A nanobody against Kin of IRRE-like protein 3

Let us begin with a tryptophan. It sits on a strand of our target, Kin of IRRE-like protein 3, offering a broad aromatic surface among neighbors that are mostly small or polar. Our binder is a nanobody that lies across this patch. Every structure and every change in binding here comes from computation, and nothing has been measured in the lab.

Here is the target: GSSGSSGTLTVNGPPIISSTQTQHALHGEKGQIKCFIRSTPPPDRIAWSWKENVLESGTSGRYTVETISTEEGVISTLTISNIVRADFQTIYNCTAWNSFGSDTEIIRLKEQGSEMSGPSSG

And here is the starting nanobody: QVQLQESGGGLVQAGGSLRLSCAAAGRTDSISDVGWFRQAPGKEREFVGTMNLIAGLTYYADSVKGRFIISRDNAKNTVYLQMNSLKPEDTAVYYCAATLKDEKGSEGFQYWGQGTQVTVSS

Predicted starting complex, target first:
């Protein structure tokens, strides 16, 4: 940008990430973690990270990142092809950047069935 | 509140290296992001790079990728900018800036240092 100062307009600012901080998966099945990003200007980069791994797009091992734009923002999805026990003890970070800053959402996986059944059954 | 103080600027020959420090005081355990910016005389302030302290990930402007490295020392509440392969066009006042965890969604970096001059002679 050509602005002489940061954060001077009501529209521009760092990305804002909103996601459920606990998301669910089943051992031995495919799992997905989603990250919802509102960013004006649009994000320059989005990355998923866990332990010492970083994945921005495409597939690496058991992990795939796909990013799509929607009317209300950007959705980044980390897909884990085969959930293992260690995945429930791992912290997954979703981070987005633009020229005004960054935001990170910390997401944990919980094994489905370790809490109450879904409320839609009631 | 957070107070930031840059140091390590000076005069260096083209091709040389210099390391800047950004020492933080105050609510240092609440800092989520540290960014480096620069401003040459008569030009607008320019993004250099940032470290998201939550994810431990960095992001750099294209003009400095591969030459500049951001790192941190948590014991000293200090973030560094290692500048290698310096060029005359890197001459500027360098600023560090910070965002706090509980101020996500604000208009970008809100806490700024006073700046340190870097001059690269040809």
């Amino acid at each position: 940008g050509s602005s002489g100062s940061s954060g001077t307009l009501t529209v521009n600012g760092p990305p804002i990430i909103s996601s459920t901080q606990t998301q669910h998966a089943l051992h031995g099945e495919k799992g997905q973690i989603k990250c919802f990003i509102r960013s004006t200007p649009p994000p320059d980069r989005i990355a998923w990270s866990w332990k010492e791994n970083v994945l921005e797009s495409g597939t690496s091992g058991r992990y795939t990142v796909e990013t799509i734009s929607t009317e209300e923002g950007v959705i980044s999805t980390l897909t884990i092809s085969n959930i293992v026990r260690a995945d429930f003890q791992t912290i997954y970070n979703c981070t987005a950047w633009n020229s005004f800053g960054s935001d990170t959402e910390i997401i944990r996986l919980k094994e489905q069935g370790s809490e109450m059944s879904g409320p839609s059954s009631g | 509140q957070v107070q930031l103080q840059e140091s390590g600027g000076g005069l260096v020959q083209a091709g040389g290296s210099l390391r800047l420090s950004c020492a933080a005081a105050g609510r240092t355990d609440s800092i989520s992001d540290v960014g480096w910016f620069r401003q040459a005389p008569g030009k607008e302030r320019e993004f250099v790079g940032t470290m998201n302290l939550i994810a431990g990930l960095t992001y750099y402007a294209d003009s400095v990728k591969g030459r500049f490295i951001i790192s941190r020392d948590n014991a000293k509440n200090t973030v560094y900018l290692q500048m290698n392969s310096l060029k005359p066009e890197d001459t500027a006042v360098y600023y560090c800036a910070a965002t706090l965890k509980d101020e996500k969604g604000s208009e970008g970096f809100q806490y700024w240092g006073q700046g340190t001059q870097v001059t690269v002679s040809s």

We number each chain sequentially, without an antibody numbering scheme, which makes that tryptophan the target's W97. Substitutions are always in the binder, and each mutant is compared with the parent sequence, meaning the best design up to that point.

1. I54→M, in CDR2, appears to compromise predicted binding. The isoleucine rests against the target's T104 and I106, whereas the methionine mutant cannot be placed on the target with confidence. Both side chains are hydrophobic, so shape may matter: a compact, branched residue may suit this spot better than a long, flexible one.

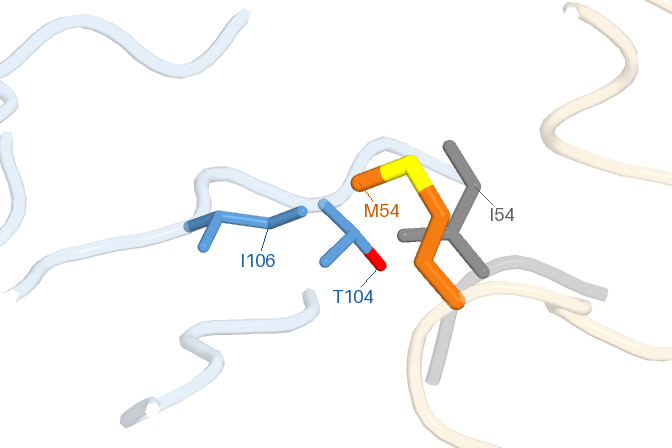
I54→M beside target T104 and I106, with the old side chain in gray, the new one in orange and target residues in blue. In every panel, a dashed line is a polar contact in that particular model; the text counts only contacts that most of the models share.

2. We alter CDR1 by D33→A, and the modelled grip loosens greatly. The aspartate hydrogen-bonds to the target's S102. Alanine's side chain cannot do that, and no reliable pose emerges, which suggests that this polar contact helps anchor the binder.

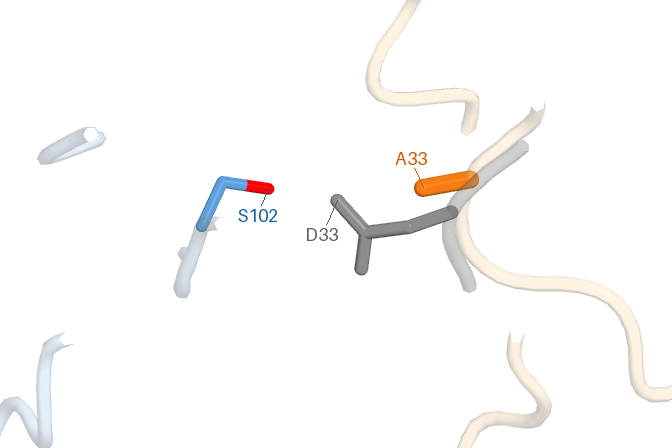
D33→A beside target S102.

3. Y59→E, in CDR2, appears highly detrimental to computed binding. The tyrosine lies against the target's D44, R45 and W97 and hydrogen-bonds to D44. With glutamate, the binder's placement becomes uncertain. We have removed a ring from beside the tryptophan and brought a negative charge toward an aspartate, and either could be costly.

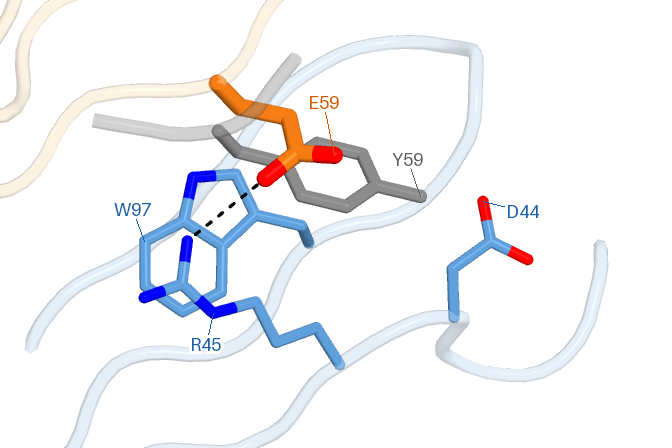
Y59→E with target D44, R45 and W97.

4. Applied to the parent sequence, I54→N + G105→M strongly disfavors predicted binding. Asparagine puts a polar amide where isoleucine meets the target's T104 and I106, while methionine adds bulk at a CDR3 glycine that has no consistent contact. The mutant has no trustworthy pose, and we cannot divide the blame between the substitutions.

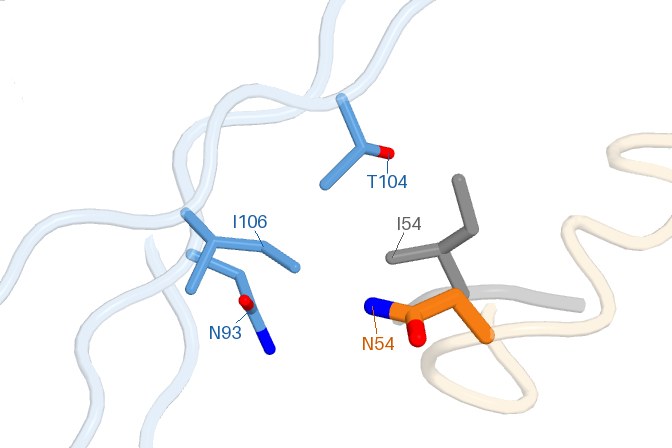
I54→N near target N93, T104 and I106, with the mutant overlaid on the earlier design's pose.

5. In the model, D33→S appears to compromise binding, though less severely than alanine does. Again we have no dependable pose. Serine can form hydrogen bonds, but it is shorter than aspartate and uncharged, so it may be a poor stand-in opposite the target's S102.

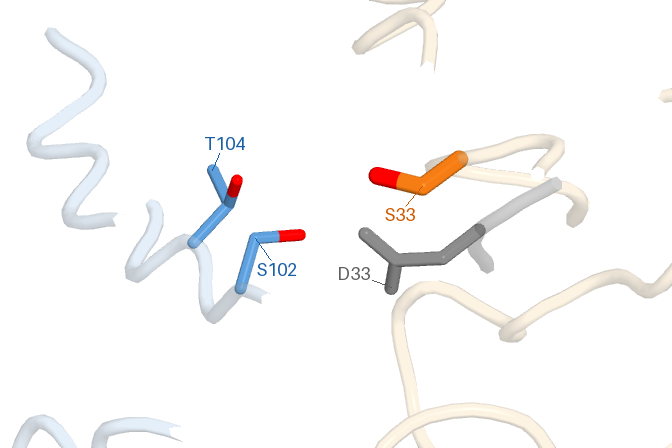
D33→S beside target S102 and T104.

6. We alter the binder by Y59→H, and its predicted grip tightens. Histidine keeps the packing against the target's R45 and W97 but gives up D44, hydrogen bond included. That bond is evidently dispensable in the model. Recalling the glutamate mutant, we can infer that a ring is the more useful feature. This mutant becomes the parent sequence.

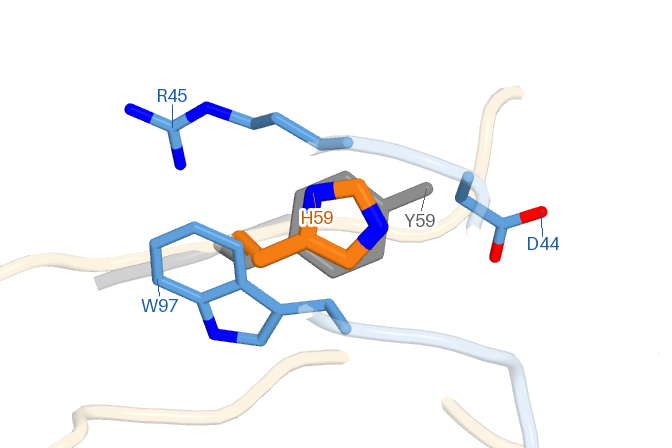
Y59→H with target D44, R45 and W97.

7. D33→E appears highly beneficial to modelled binding. Glutamate keeps the hydrogen bond to the target's S102, adds bonding to that residue's backbone, and nestles against G101 and S102. Elsewhere, the binder's F47 meets target S99 and its F109 settles onto target G101, while its N52 leaves target T95. The extra methylene plausibly lets the carboxylate reach the strand more comfortably. We carry E33 forward with H59.

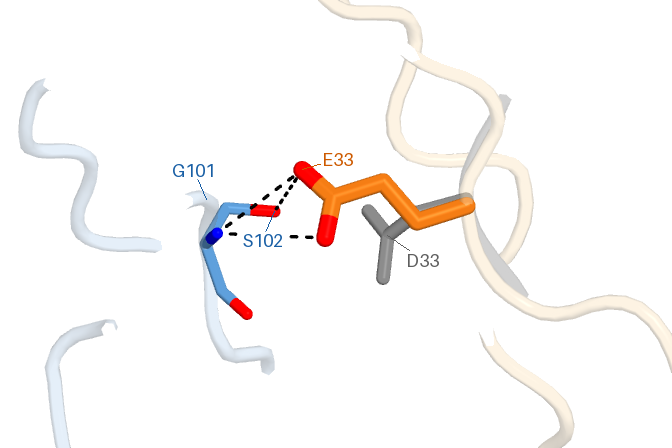
D33→E beside target G101 and S102.

8. Applied to this parent sequence, L57→F + E107→Y strongly disfavors computed binding. The leucine, in CDR2, sits against the target's V54 and W97, while the glutamate, in CDR3, only grazes target N12 and P14. With both made aromatic, the model finds no convincing placement. Crowding near W97 is possible, but neither substitution is tested alone.

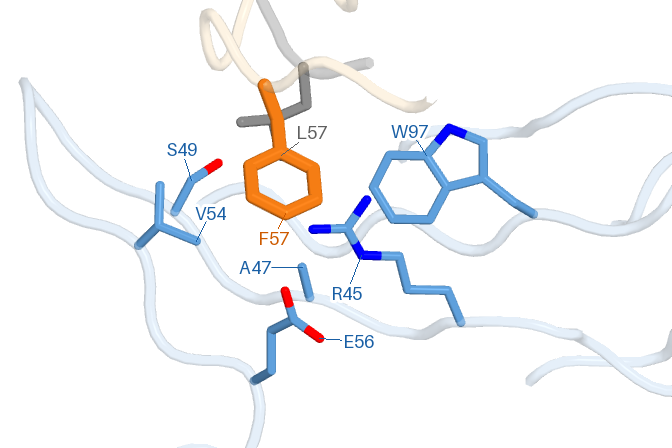
L57→F among target R45, A47, S49, V54, E56 and W97.

9. By the prediction, K104→H + F109→K, both in CDR3, appears to compromise binding. The lysine at 104 forms a salt bridge with the target's D103, and the phenylalanine covers target G101. Neither replacement holds a lasting contact. Histidine is shorter than lysine and mostly neutral, and lysine lacks a flat face to lay over glycine, so either loss could explain the result.

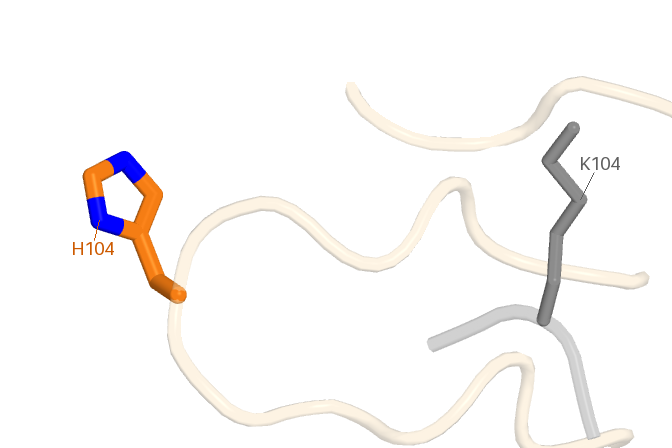
K104→H, with the old binder overlaid on the new pose and no target residue close enough to draw.

10. We alter the binder by H59→F, and its predicted grip loosens. Phenylalanine still touches the target's W97 but trades R45 for D44. So a ring alone is not the whole story. Histidine, smaller and more polar, may fit this charged neighborhood better than either phenylalanine or tyrosine, and it stays.

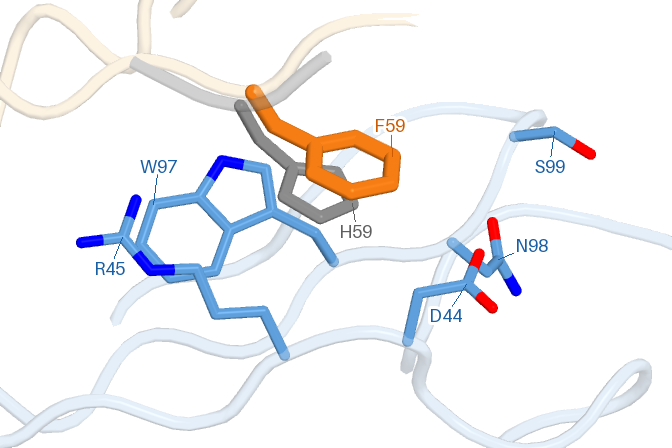
H59→F with target D44, R45, W97, N98 and S99.

11. F109→Y appears highly detrimental to modelled binding. Tyrosine lies on the target's G101 just as phenylalanine does, and the binder's K104 even gains a salt bridge to target E105. These contacts do not explain the loss. The added hydroxyl may be hard to accommodate, but that is a guess.

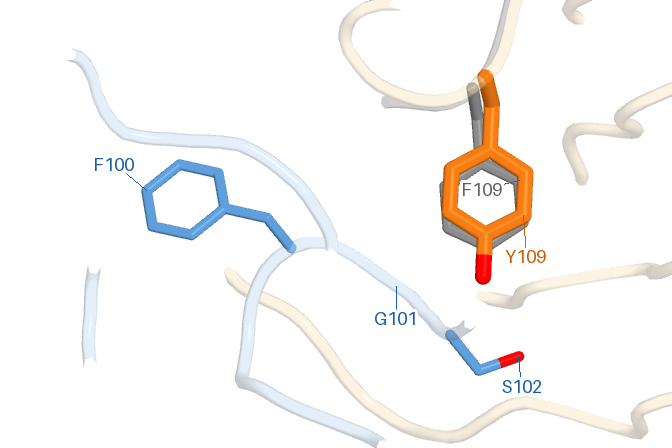
F109→Y beside target F100, G101 and S102.

12. Applied to the parent sequence, S106→Y is roughly neutral for predicted binding. Serine and tyrosine alike only brush the target's loop at N12, G13 and P14. This CDR3 position seems peripheral enough to accept a large side chain without profiting from it, and we keep the serine.

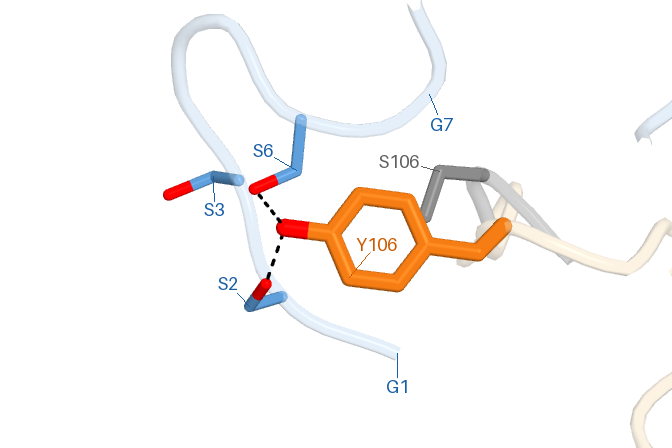
S106→Y with target G1, S2, S3, S6 and G7.

13. In the model, E33→Y + G108→V appears to compromise binding severely. The nanobody also takes up a different pose. The tyrosine abandons the target's G101 and S102, packing against I16 and hydrogen-bonding to D103 and the backbone of I17. In CDR3, where glycine only skims target P14 and F100, valine meets target I16, R38 and S39, and its backbone bonds to R38. These new contacts apparently cannot replace the original arrangement, though we cannot say which substitution drives the shift.

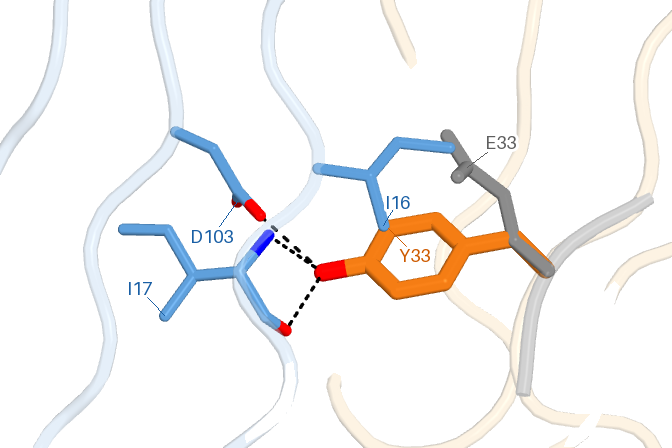
E33→Y near target I16, I17 and D103, with the old binder overlaid on the new pose.

14. We alter the binder by T58→L + Q110→G, and its computed grip tightens. Position 58, in CDR2, hydrogen-bonds to the target's R45 through its own backbone, which leucine does as well as threonine. Position 110, in CDR3, has no regular contact before or after. The contacts therefore leave the gain unexplained, and neither substitution can take sole credit. Both join the parent sequence.

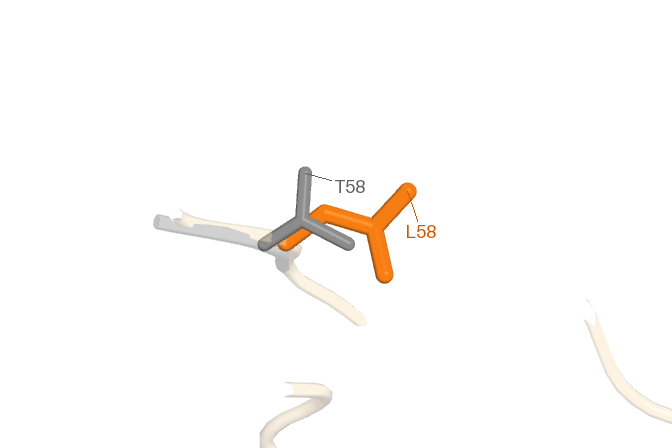
T58→L, with no target residue close enough to draw.

15. T50→L + G105→V appears detrimental to predicted binding. In CDR2, threonine hardly reaches the target's W97, whereas leucine presses against W97, G101 and S102. Meanwhile, the binder's E33 loses its packing on those same G101 and S102 residues. Position 105 just grazes target P14 either way. Leucine may be intruding on the glutamate's space, although the valine could also contribute. We keep the parent sequence.

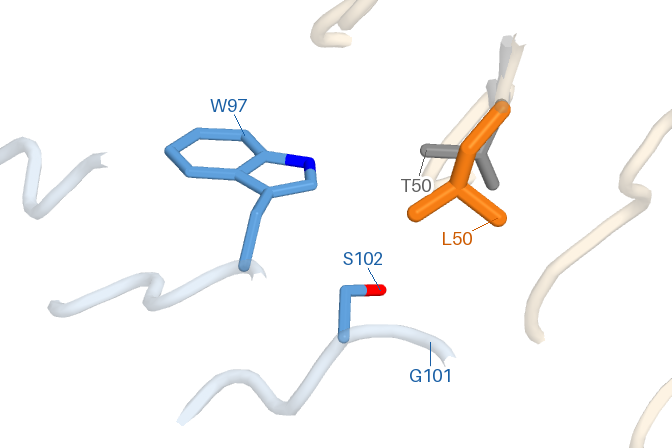
T50→L with target W97, G101 and S102.

Our best design overall is thus mutant 14, carrying D33→E + T58→L + Y59→H + Q110→G. It has a confidently modelled interface and is predicted to bind far better than the starting nanobody.

Here is its sequence: QVQLQESGGGLVQAGGSLRLSCAAAGRTDSISEVGWFRQAPGKEREFVGTMNLIAGLLHYADSVKGRFIISRDNAKNTVYLQMNSLKPEDTAVYYCAATLKDEKGSEGFGYWGQGTQVTVSS

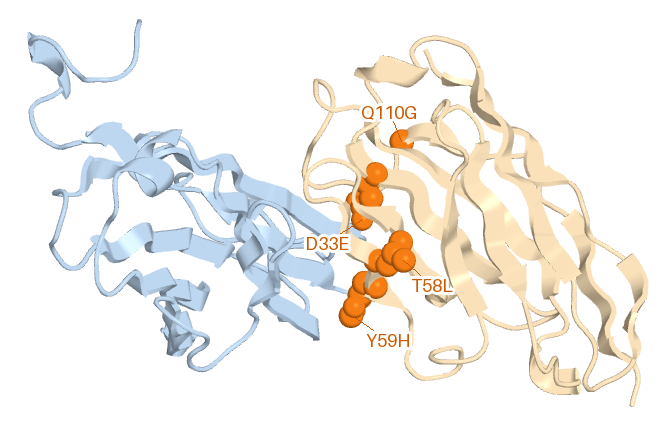
The whole final complex, with the target in pale blue, the binder in pale orange and the side chains that differ from the start as orange spheres.

So what does this target want from a binder? The predictions favor a carboxylate with enough reach at binder position 33, where glutamate engages the target's G101 and S102, backbone included. The binder's N52 supports it by hydrogen-bonding to target S102 and T104. Around the target's W97, they favor a small polar ring at 59, with histidine also touching target R45. The leucine at 57 packs on that same tryptophan, and the backbone of 58 holds target R45.

At the edges, the favored design keeps a branched hydrophobe at 54 against target T104 and I106, a lysine at 104 opposite target D103, and a phenylalanine at 109 over target F100 and G101. The binder's F47 and A55 add packing on target S99 and N93, respectively.

The predictions argue against short side chains at binder position 33, methionine at 54, glutamate or phenylalanine at 59, and tyrosine at 109. Extra bulk at 50 or 57 also deserves caution, although that evidence comes only from paired substitutions. And since new contacts can accompany weaker predicted binding, we should always ask what a larger side chain displaces as well as what it touches.